# Mutating a nanobody against the copper chaperone PCu(A)C

The target is the copper chaperone PCu(A)C from Aquabacterium, or possibly one domain of it.

Target sequence: MRRHHIAFSIALGLSFSAHAGSGHSHGDAHAVKALHGGVVSEAKHLTFELVPHTDNVTLHVRDHGQPVRAEGGSARLTLLSGAAKSSLDLRPSGVGQLSAPLQQPIAAGSKVVALVKLPGKSPTQVRFAIK

Starting nanobody, numbered sequentially and not by an antibody scheme: EVQLVESGGGQVETGGSLRLSCQASGSLSSITFIAWFRQRPGKEREFVATIWILDSSTTYGSSVKGRFTISRDNAKSTVYLQMNSLKPEDTAVYYCYAVWSGSNSWGQGTQVTVSS

The two are predicted to dock like this:
């Protein structure tokens, strides 16, 4: 039996609002919770949830709680792990989501900067801290 | 749910070639990408190649670039991995992997053995 570490259930992670979590904002009681077990970050009225599976990474995008139309969109992730830097292009993979295969798992402690381009919306940059 | 069945594995001498097949249930058009991964004895699974179904663009792991080619046949709902110039370090179980709307699945794997 081969081990497939794909995950159904993921790092539930430490869901934290990466957006300015240290900033000071008043951890609003309306902070958005992860719906897919990923790391959540908000920008420009959009909610972004990055889910680093073992063999793929998926970015979910919601606008006021509703998955956005991802067709025609794209996202570029810049992955920072210690001194290492790499990038990865995500493409639409379903309603409200973009994905790509991973050449290697994203290490705990990595920082991710996503530049997200969606039809009808301004390019949006968001940041995630992987736990 | 997309189901994947690999075939085409076997034993081949160094320098030889094999073509692996990954047949998907249903149309490929519902799939975002299909990728090949492999697991060498005692090692973690590693990326080999990807084909994005919408535009057929491809990406390869550095250890196989120039030797392996991923392609597809929509009519047969099949993705292929042509492996040329095989080396003993290519010995592994090769897995097909698909991602589609909200989900993903693995095939059962096919063994490739490259003898000296």
């Amino acid at each position: 039996m081969r081990r497939h570490h794909i995950a159904f259930s993921i790092a539930l992670g430490l869901s934290f609002s990466a957006h300015a979590g240290s900033g000071h904002s008043h951890g609003d009681a309306h902070a958005v919770k992860a719906l897919h077990g990923g790391v959540v970050s908000e920008a420009k009225h959009l909610t972004f949830e990055l889910v680093p599976h073992t063999d793929n990474v998926t970015l979910h995008v919601r606008d006021h709680g509703q998955p956005v139309r991802a067709e025609g969109g794209s996202a570029r992730l810049t992955l920072l792990s210690g001194a290492a830097k790499s990038s990865l292009d995500l493409r639409p993979s379903g309603v409200g989501q973009l994905s790509a295969p991973l050449q290697q798992p994203i290490a705990a402690g990595s920082k991710v900067v996503a530049l997200v381009k969606l039809p009808g919306k301004s390019p949006t940059q968001v940041r995630f801290a992987i736990k | 749910e997309v189901q994947l069945v690999e075939s085409g594995g076997g034993q081949v001498e160094t320098g030889g070639s094999l073509r692996l097949s990954c047949q998907a249930s249903g149309s490929l058009s519902s799939i975002t990408f299909i990728a090949w991964f492999r697991q060498r004895p005692g090692k973690e699974r590693e990326f080999v190649a990807t084909i994005w179904i919408l535009d057929s663009s491809t990406t390869y792991g550095s250890s196989v670039k120039g030797r392996f080619t991923i392609s597809r046949d929509n009519a047969k709902s099949t993705v292929y991995l042509q492996m040329n110039s095989l080396k003993p370090e290519d010995t592994a179980v090769y897995y097909c992997y698909a991602v589609w709307s909200g989900s993903n699945s693995w095939g059962q794997g096919t063994q490739v053995t490259v003898s000296s």

Every structure and every effect on binding described here comes from computation, not experiment.

## Across the CDR loops

Candidate 1 mutates F to I at position 33, in the binder's CDR1. I'd call it a predicted loser for binding. F33 lies against target S99, A100 and P101, and with isoleucine the binder has no reliable placement. A flat ring may cover this stretch of strand better than a branched chain does. The starting design remains the baseline.

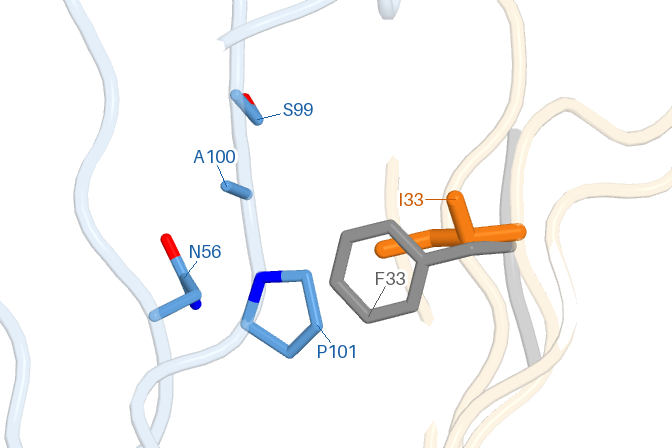
F to I at position 33, with the old side chain gray, the new one orange, and target N56, S99, A100 and P101 blue. The close-ups each come from a single predicted structure, whose polar contacts are dashed; the text counts only contacts that most of the models share.

If the binder is given Y to K at position 97, in CDR3, it will likely bind the target worse. Y97 rests against target D55 and hydrogen-bonds to target N56. Lysine could in principle pair with the aspartate, but no convincing complex emerges, so the ring may matter more than a complementary charge.

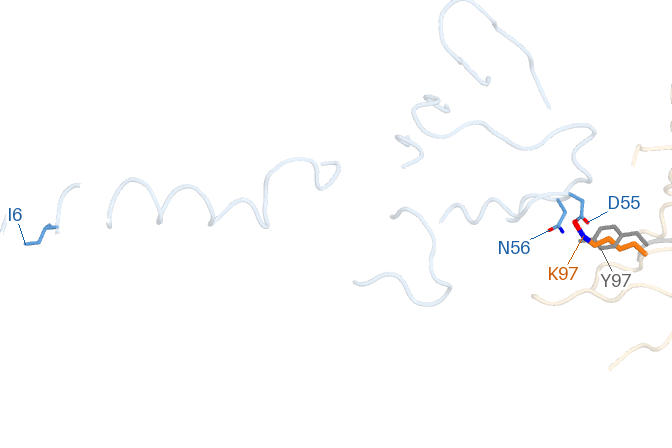
Y to K at position 97, with target D55 and N56.

Candidate 3 combines S to E at position 101 with G to F at position 102, and the computed consequence for complex formation is a loss. In the baseline's CDR3, S101 forms a backbone hydrogen bond with target S93, while G102 grazes target S93 and Q97. The mutant's pose is uncertain. Larger side chains might crowd the loop, but neither mutation can be blamed alone.

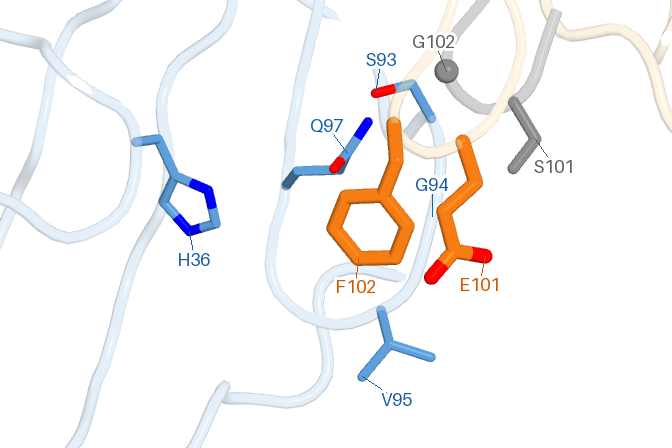
S to E at position 101 and G to F at position 102, with target S93, G94, V95 and Q97.

V to W at position 99, also in CDR3, is a predicted loss for binding. V99 only brushes target N56, S93 and S99, and the tryptophan candidate finds no dependable pose. Light contact need not mean there is room for a double ring.

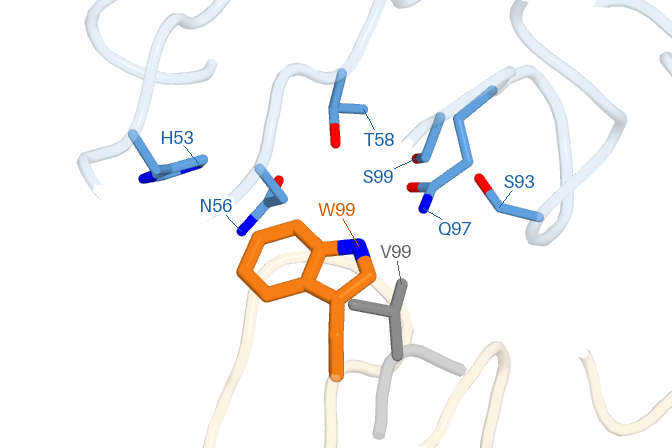
V to W at position 99, with target N56, T58, S93, Q97 and S99.

Carrying S to I at position 57, in CDR2, the nanobody is expected to be a weaker binder than the baseline. S57 hydrogen-bonds to target R91, which an isoleucine side chain cannot do. That may explain the loss, although the new complex is too uncertain to inspect.

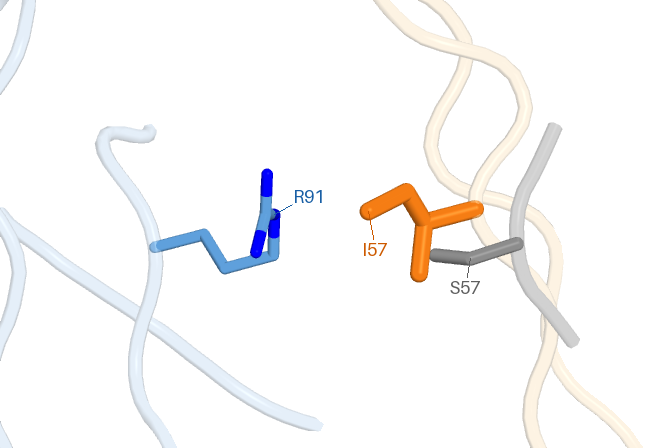
S to I at position 57, with target R91.

When you put F to L at position 33 into the binder, predicted affinity falls. No trustworthy arrangement replaces the ring's contacts with target S99, A100 and P101. Leucine and isoleucine both fall short, suggesting that hydrophobicity alone is not enough here.

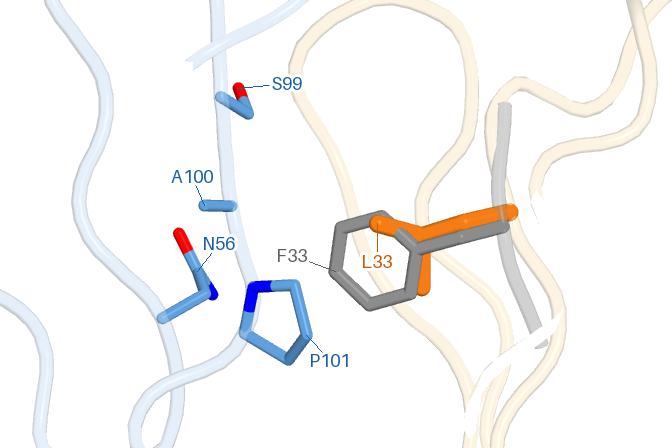
F to L at position 33, with target S99, A100 and P101.

## CDR3 around target N56

Candidate 7 mutates Y to F at position 97, and I'd call it a predicted winner by a wide margin. The tyrosine's contact with target D55 and hydrogen bond to target N56 give way to a ring resting against N56. A partly buried hydroxyl must shed water, and perhaps its hydrogen bond does not repay that cost. This candidate becomes the baseline.

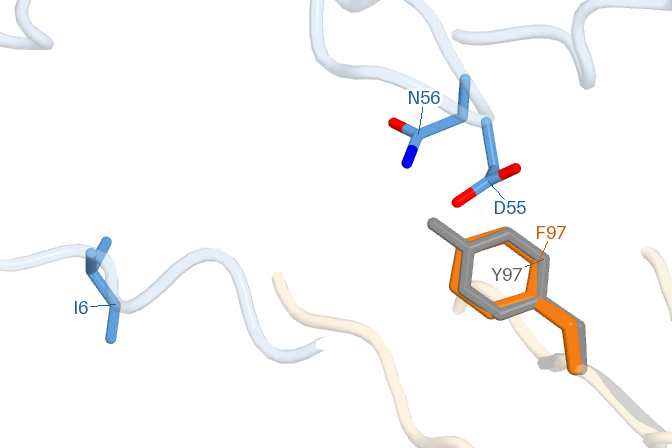
Y to F at position 97, with target D55 and N56.

Given N to G at position 104, the binder is expected to bind far worse. N104 makes only glancing contact with target N56, yet the glycine candidate cannot be placed reliably. The contacts don't explain so large a drop, though glycine may loosen CDR3. N104 stays.

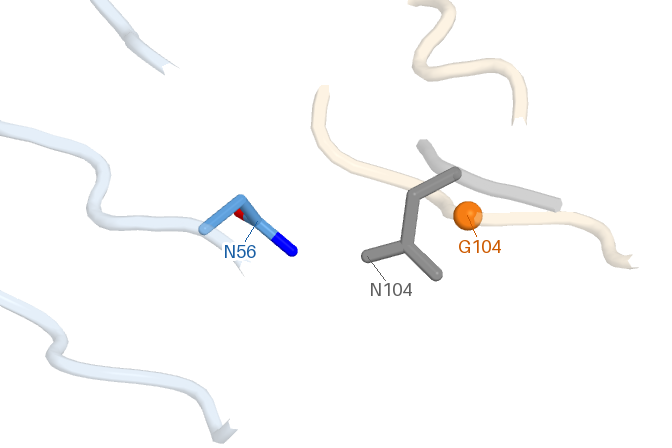
N to G at position 104, with target N56.

V to I at position 99 is a modelled gain for binding. Like valine, isoleucine just skims target N56, S93 and S99, so the contacts offer no clear reason. One extra carbon may fill a space too small for tryptophan. I99 joins F97 in the baseline.

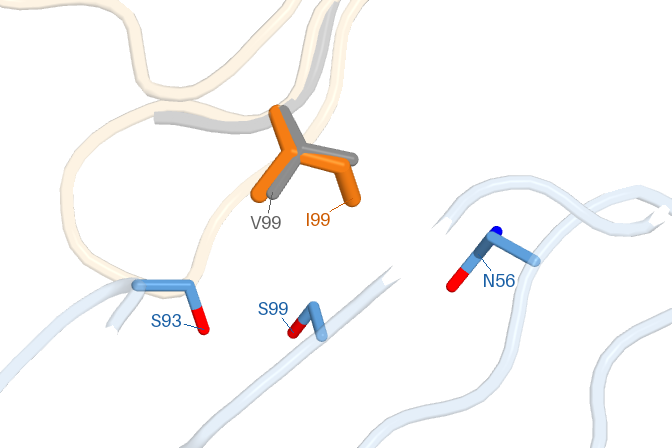
V to I at position 99, with target N56, S93 and S99.

## CDR1 and CDR2 near target R91

Carrying T to A at position 32 and L to R at position 54, the nanobody is predicted to be a stronger binder than the baseline. A32 sits against target S93, as threonine does. L54 has no steady target contact, whereas R54 approaches target R91, a normally repulsive pairing.

Elsewhere, binder W52 shifts from target A100 and P101 to S99. Binder W100 gains a backbone hydrogen bond to target Q97, and binder S101 takes over from G102 in bonding to the backbone of target S93. The benefit may lie in this rearrangement, and neither mutation earns separate credit. Both enter the baseline.

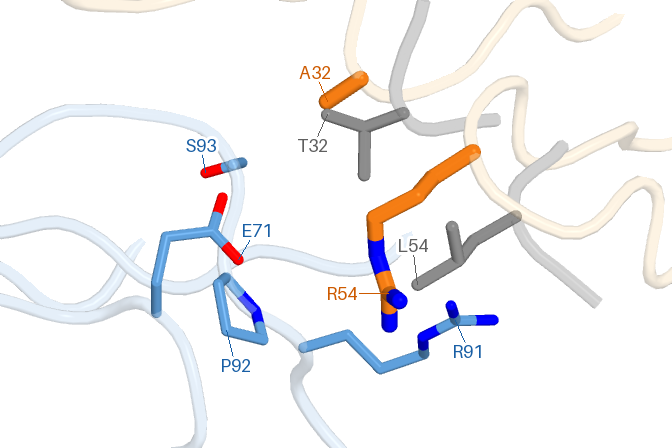
T to A at position 32 and L to R at position 54, with target E71, R91, P92 and S93.

When you introduce W to Q at position 52, computed affinity falls sharply. W52 lies against target R91 and S99, while glutamine keeps only R91. In CDR3, W100 loses its bond to target Q97, and S101 lets go of target G94 and V95. The broad indole ring may help seat the whole binder.

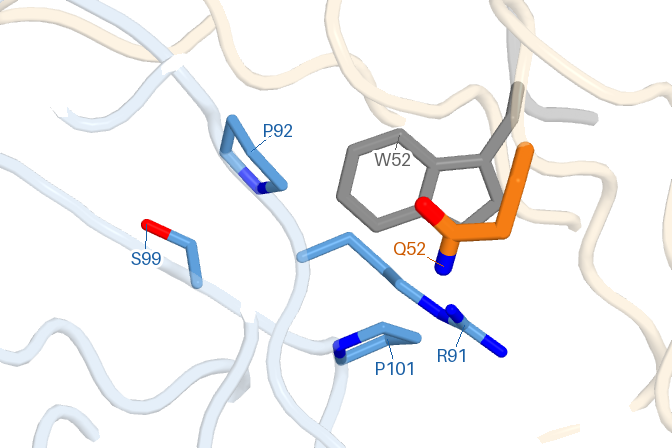
W to Q at position 52, with target R91, P92, S99 and P101.

## The loops along the target's strands

Candidate 12 pairs F to Y at position 97 with I to T at position 99. I'd call it a heavy loser for predicted binding. Y97 again meets target D55 and hydrogen-bonds to target N56, as binder N104 now does too. T99 grazes target N56 and S99 but lacks the light contacts that I99 now has with target T58 and Q97. Added hydrogen bonds apparently do not offset making both positions more polar.

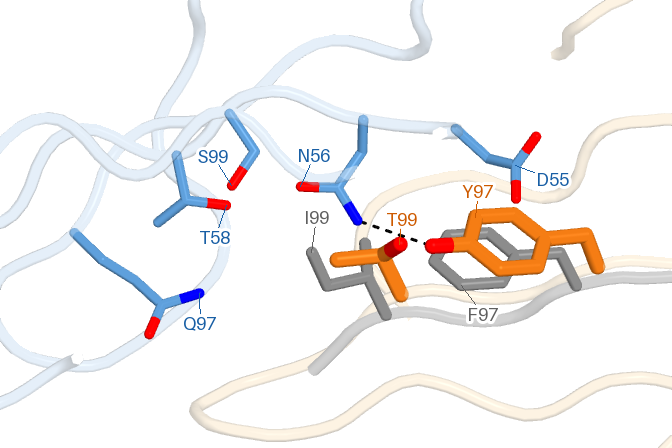
F to Y at position 97 and I to T at position 99, with target D55, N56, T58, Q97 and S99.

If the binder is given W to D at position 52 and S to Q at position 101, it is predicted to bind much worse. D52 forms a salt bridge with target R91 but loses target S99. Q101 keeps the backbone bond to target S93 and gives up serine's contacts with target G94 and V95. Some new packing appears elsewhere, but binder F47, S57 and W100 lose their links to target P101, R91 and Q97, respectively. The two mutations' shares cannot be separated.

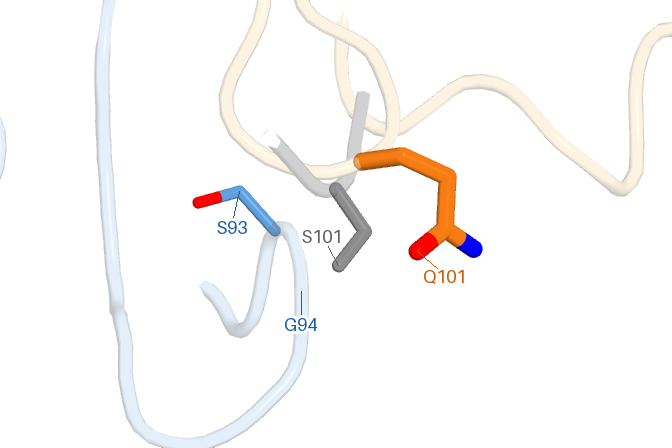
S to Q at position 101, with target S93 and G94 and the old binder overlaid on the new pose.

W to E at position 52, alone, is a large predicted loss for binding. Glutamate keeps contact with target R91 and adds a salt bridge to it, but leaves target S99. Binder D55 loses its own salt bridge to R91, and binder S57 and W100 lose their hydrogen bonds, despite new packing by binder F33, A35 and I99. The acid seems to displace existing partners of R91 while sacrificing the ring's surface.

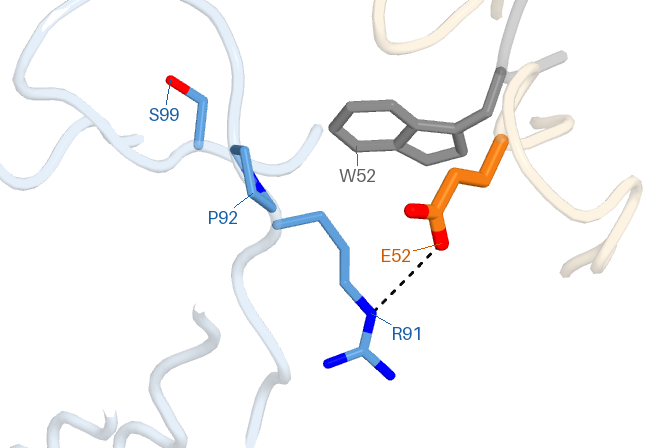
W to E at position 52, with target R91, P92 and S99.

With F to D at position 97, the nanobody is expected to be a far weaker binder than the baseline. The ring against target N56 is gone, and no credible pose results. As with lysine, a charge seems a poor substitute for an aromatic face, and nearby target D55 may also repel this one.

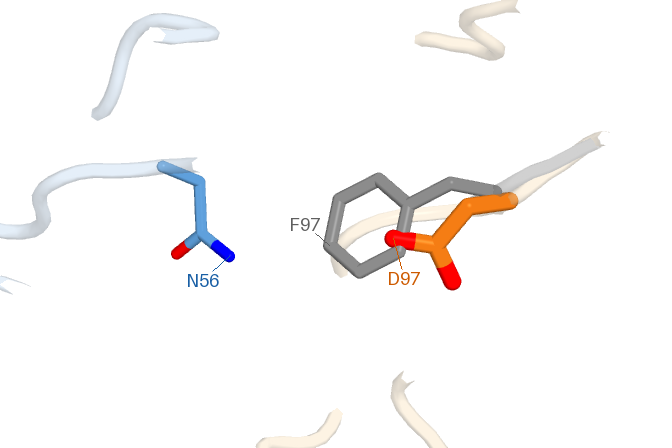
F to D at position 97, with target N56 and the variant overlaid on the earlier design's pose.

When you put W to T at position 100 into the binder, modelled affinity holds about level. Both residues make a backbone hydrogen bond to target Q97, which plausibly explains why the side chain matters little. The baseline keeps W100.

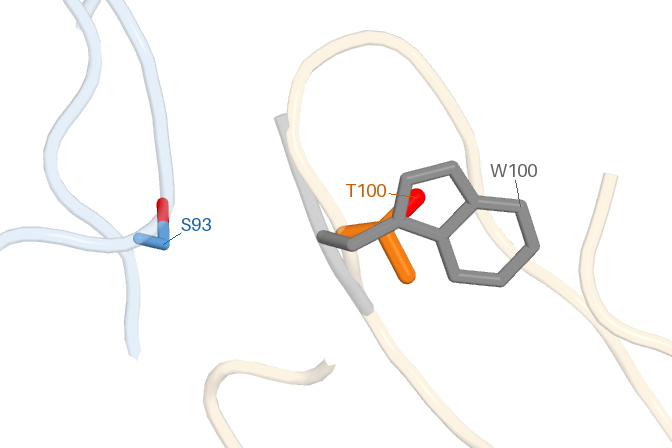
W to T at position 100, with target S93 and the old binder overlaid on the new pose.

Candidate 17 mutates F to E at position 33, and I'd call it a predicted loser by a long way. Without the ring over target S99, A100 and P101, the binder's placement is unresolved. Burying a carboxylate against alanine and proline would probably be costly.

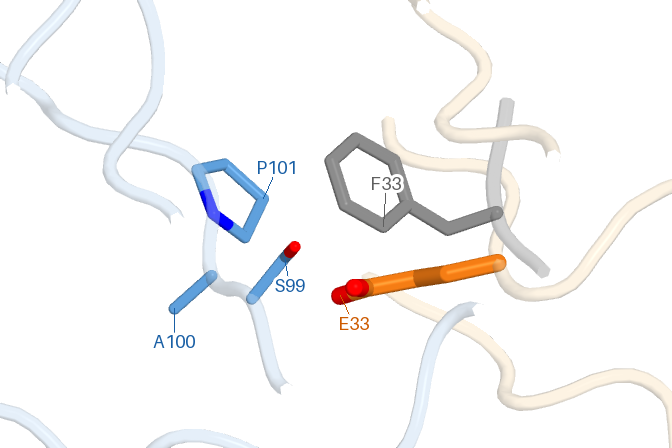
F to E at position 33, with target S99, A100 and P101.

Given only F to Y at position 97, the binder is expected to bind worse. Ring contact with target N56 becomes a hydrogen bond, and binder I99 settles against N56. The hydroxyl again looks unhelpful. The drop is smaller than in candidate 12, suggesting that T99 adds a cost of its own there.

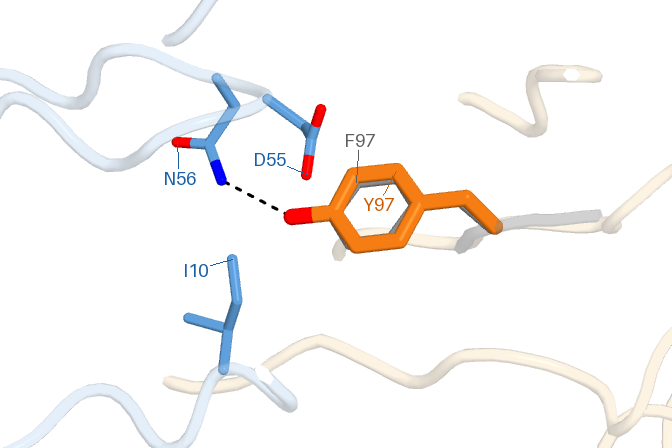
F to Y at position 97, with target D55 and N56 and the old binder overlaid on the new pose.

## The whole interface

The best design is candidate 10, predicted to bind far better than the start, with a confidently modelled interface. It carries T to A at position 32, L to R at position 54, Y to F at position 97 and V to I at position 99.

Final sequence: EVQLVESGGGQVETGGSLRLSCQASGSLSSIAFIAWFRQRPGKEREFVATIWIRDSSTTYGSSVKGRFTISRDNAKSTVYLQMNSLKPEDTAVYYCFAIWSGSNSWGQGTQVTVSS

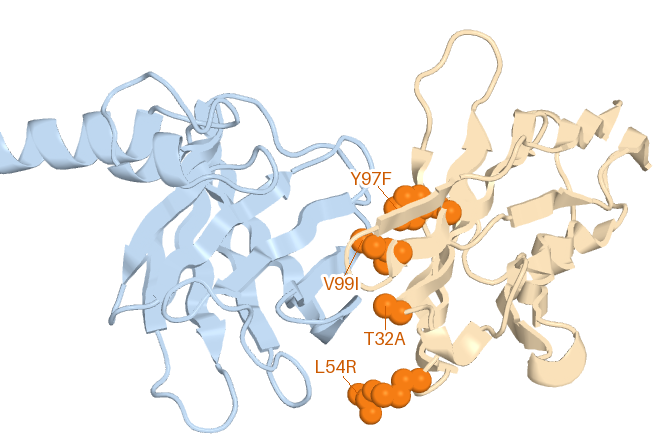
The final complex, with the target pale blue, the binder pale orange and side chains that differ from the start as orange spheres.

The predictions favor aromatic side chains along this target's strands: binder F33 over target S99 to P101, binder W52 against target R91 and S99, and binder F97, without a hydroxyl, against target N56. Binder position 99 does best with the medium-sized, nonpolar isoleucine. A32 and R54 are supported only as a pair.

Among polar residues, they favor keeping binder S57, which joins binder D55 in holding target R91, and binder N104. The small S101 and G102 follow target S93 to Q97, though neither is tested alone, while position 100 tolerates threonine. The framework contacts are untested: binder F37, R45 and W106 meet target D55, and binder F47 meets target P101 and Q103.

The predictions disfavor aliphatic or acidic replacements at binder position 33, amide or acidic ones at 52, charge at 97, great bulk at 99 and glycine at 104. Above all, they argue against trading a well-seated ring for a new hydrogen bond or salt bridge.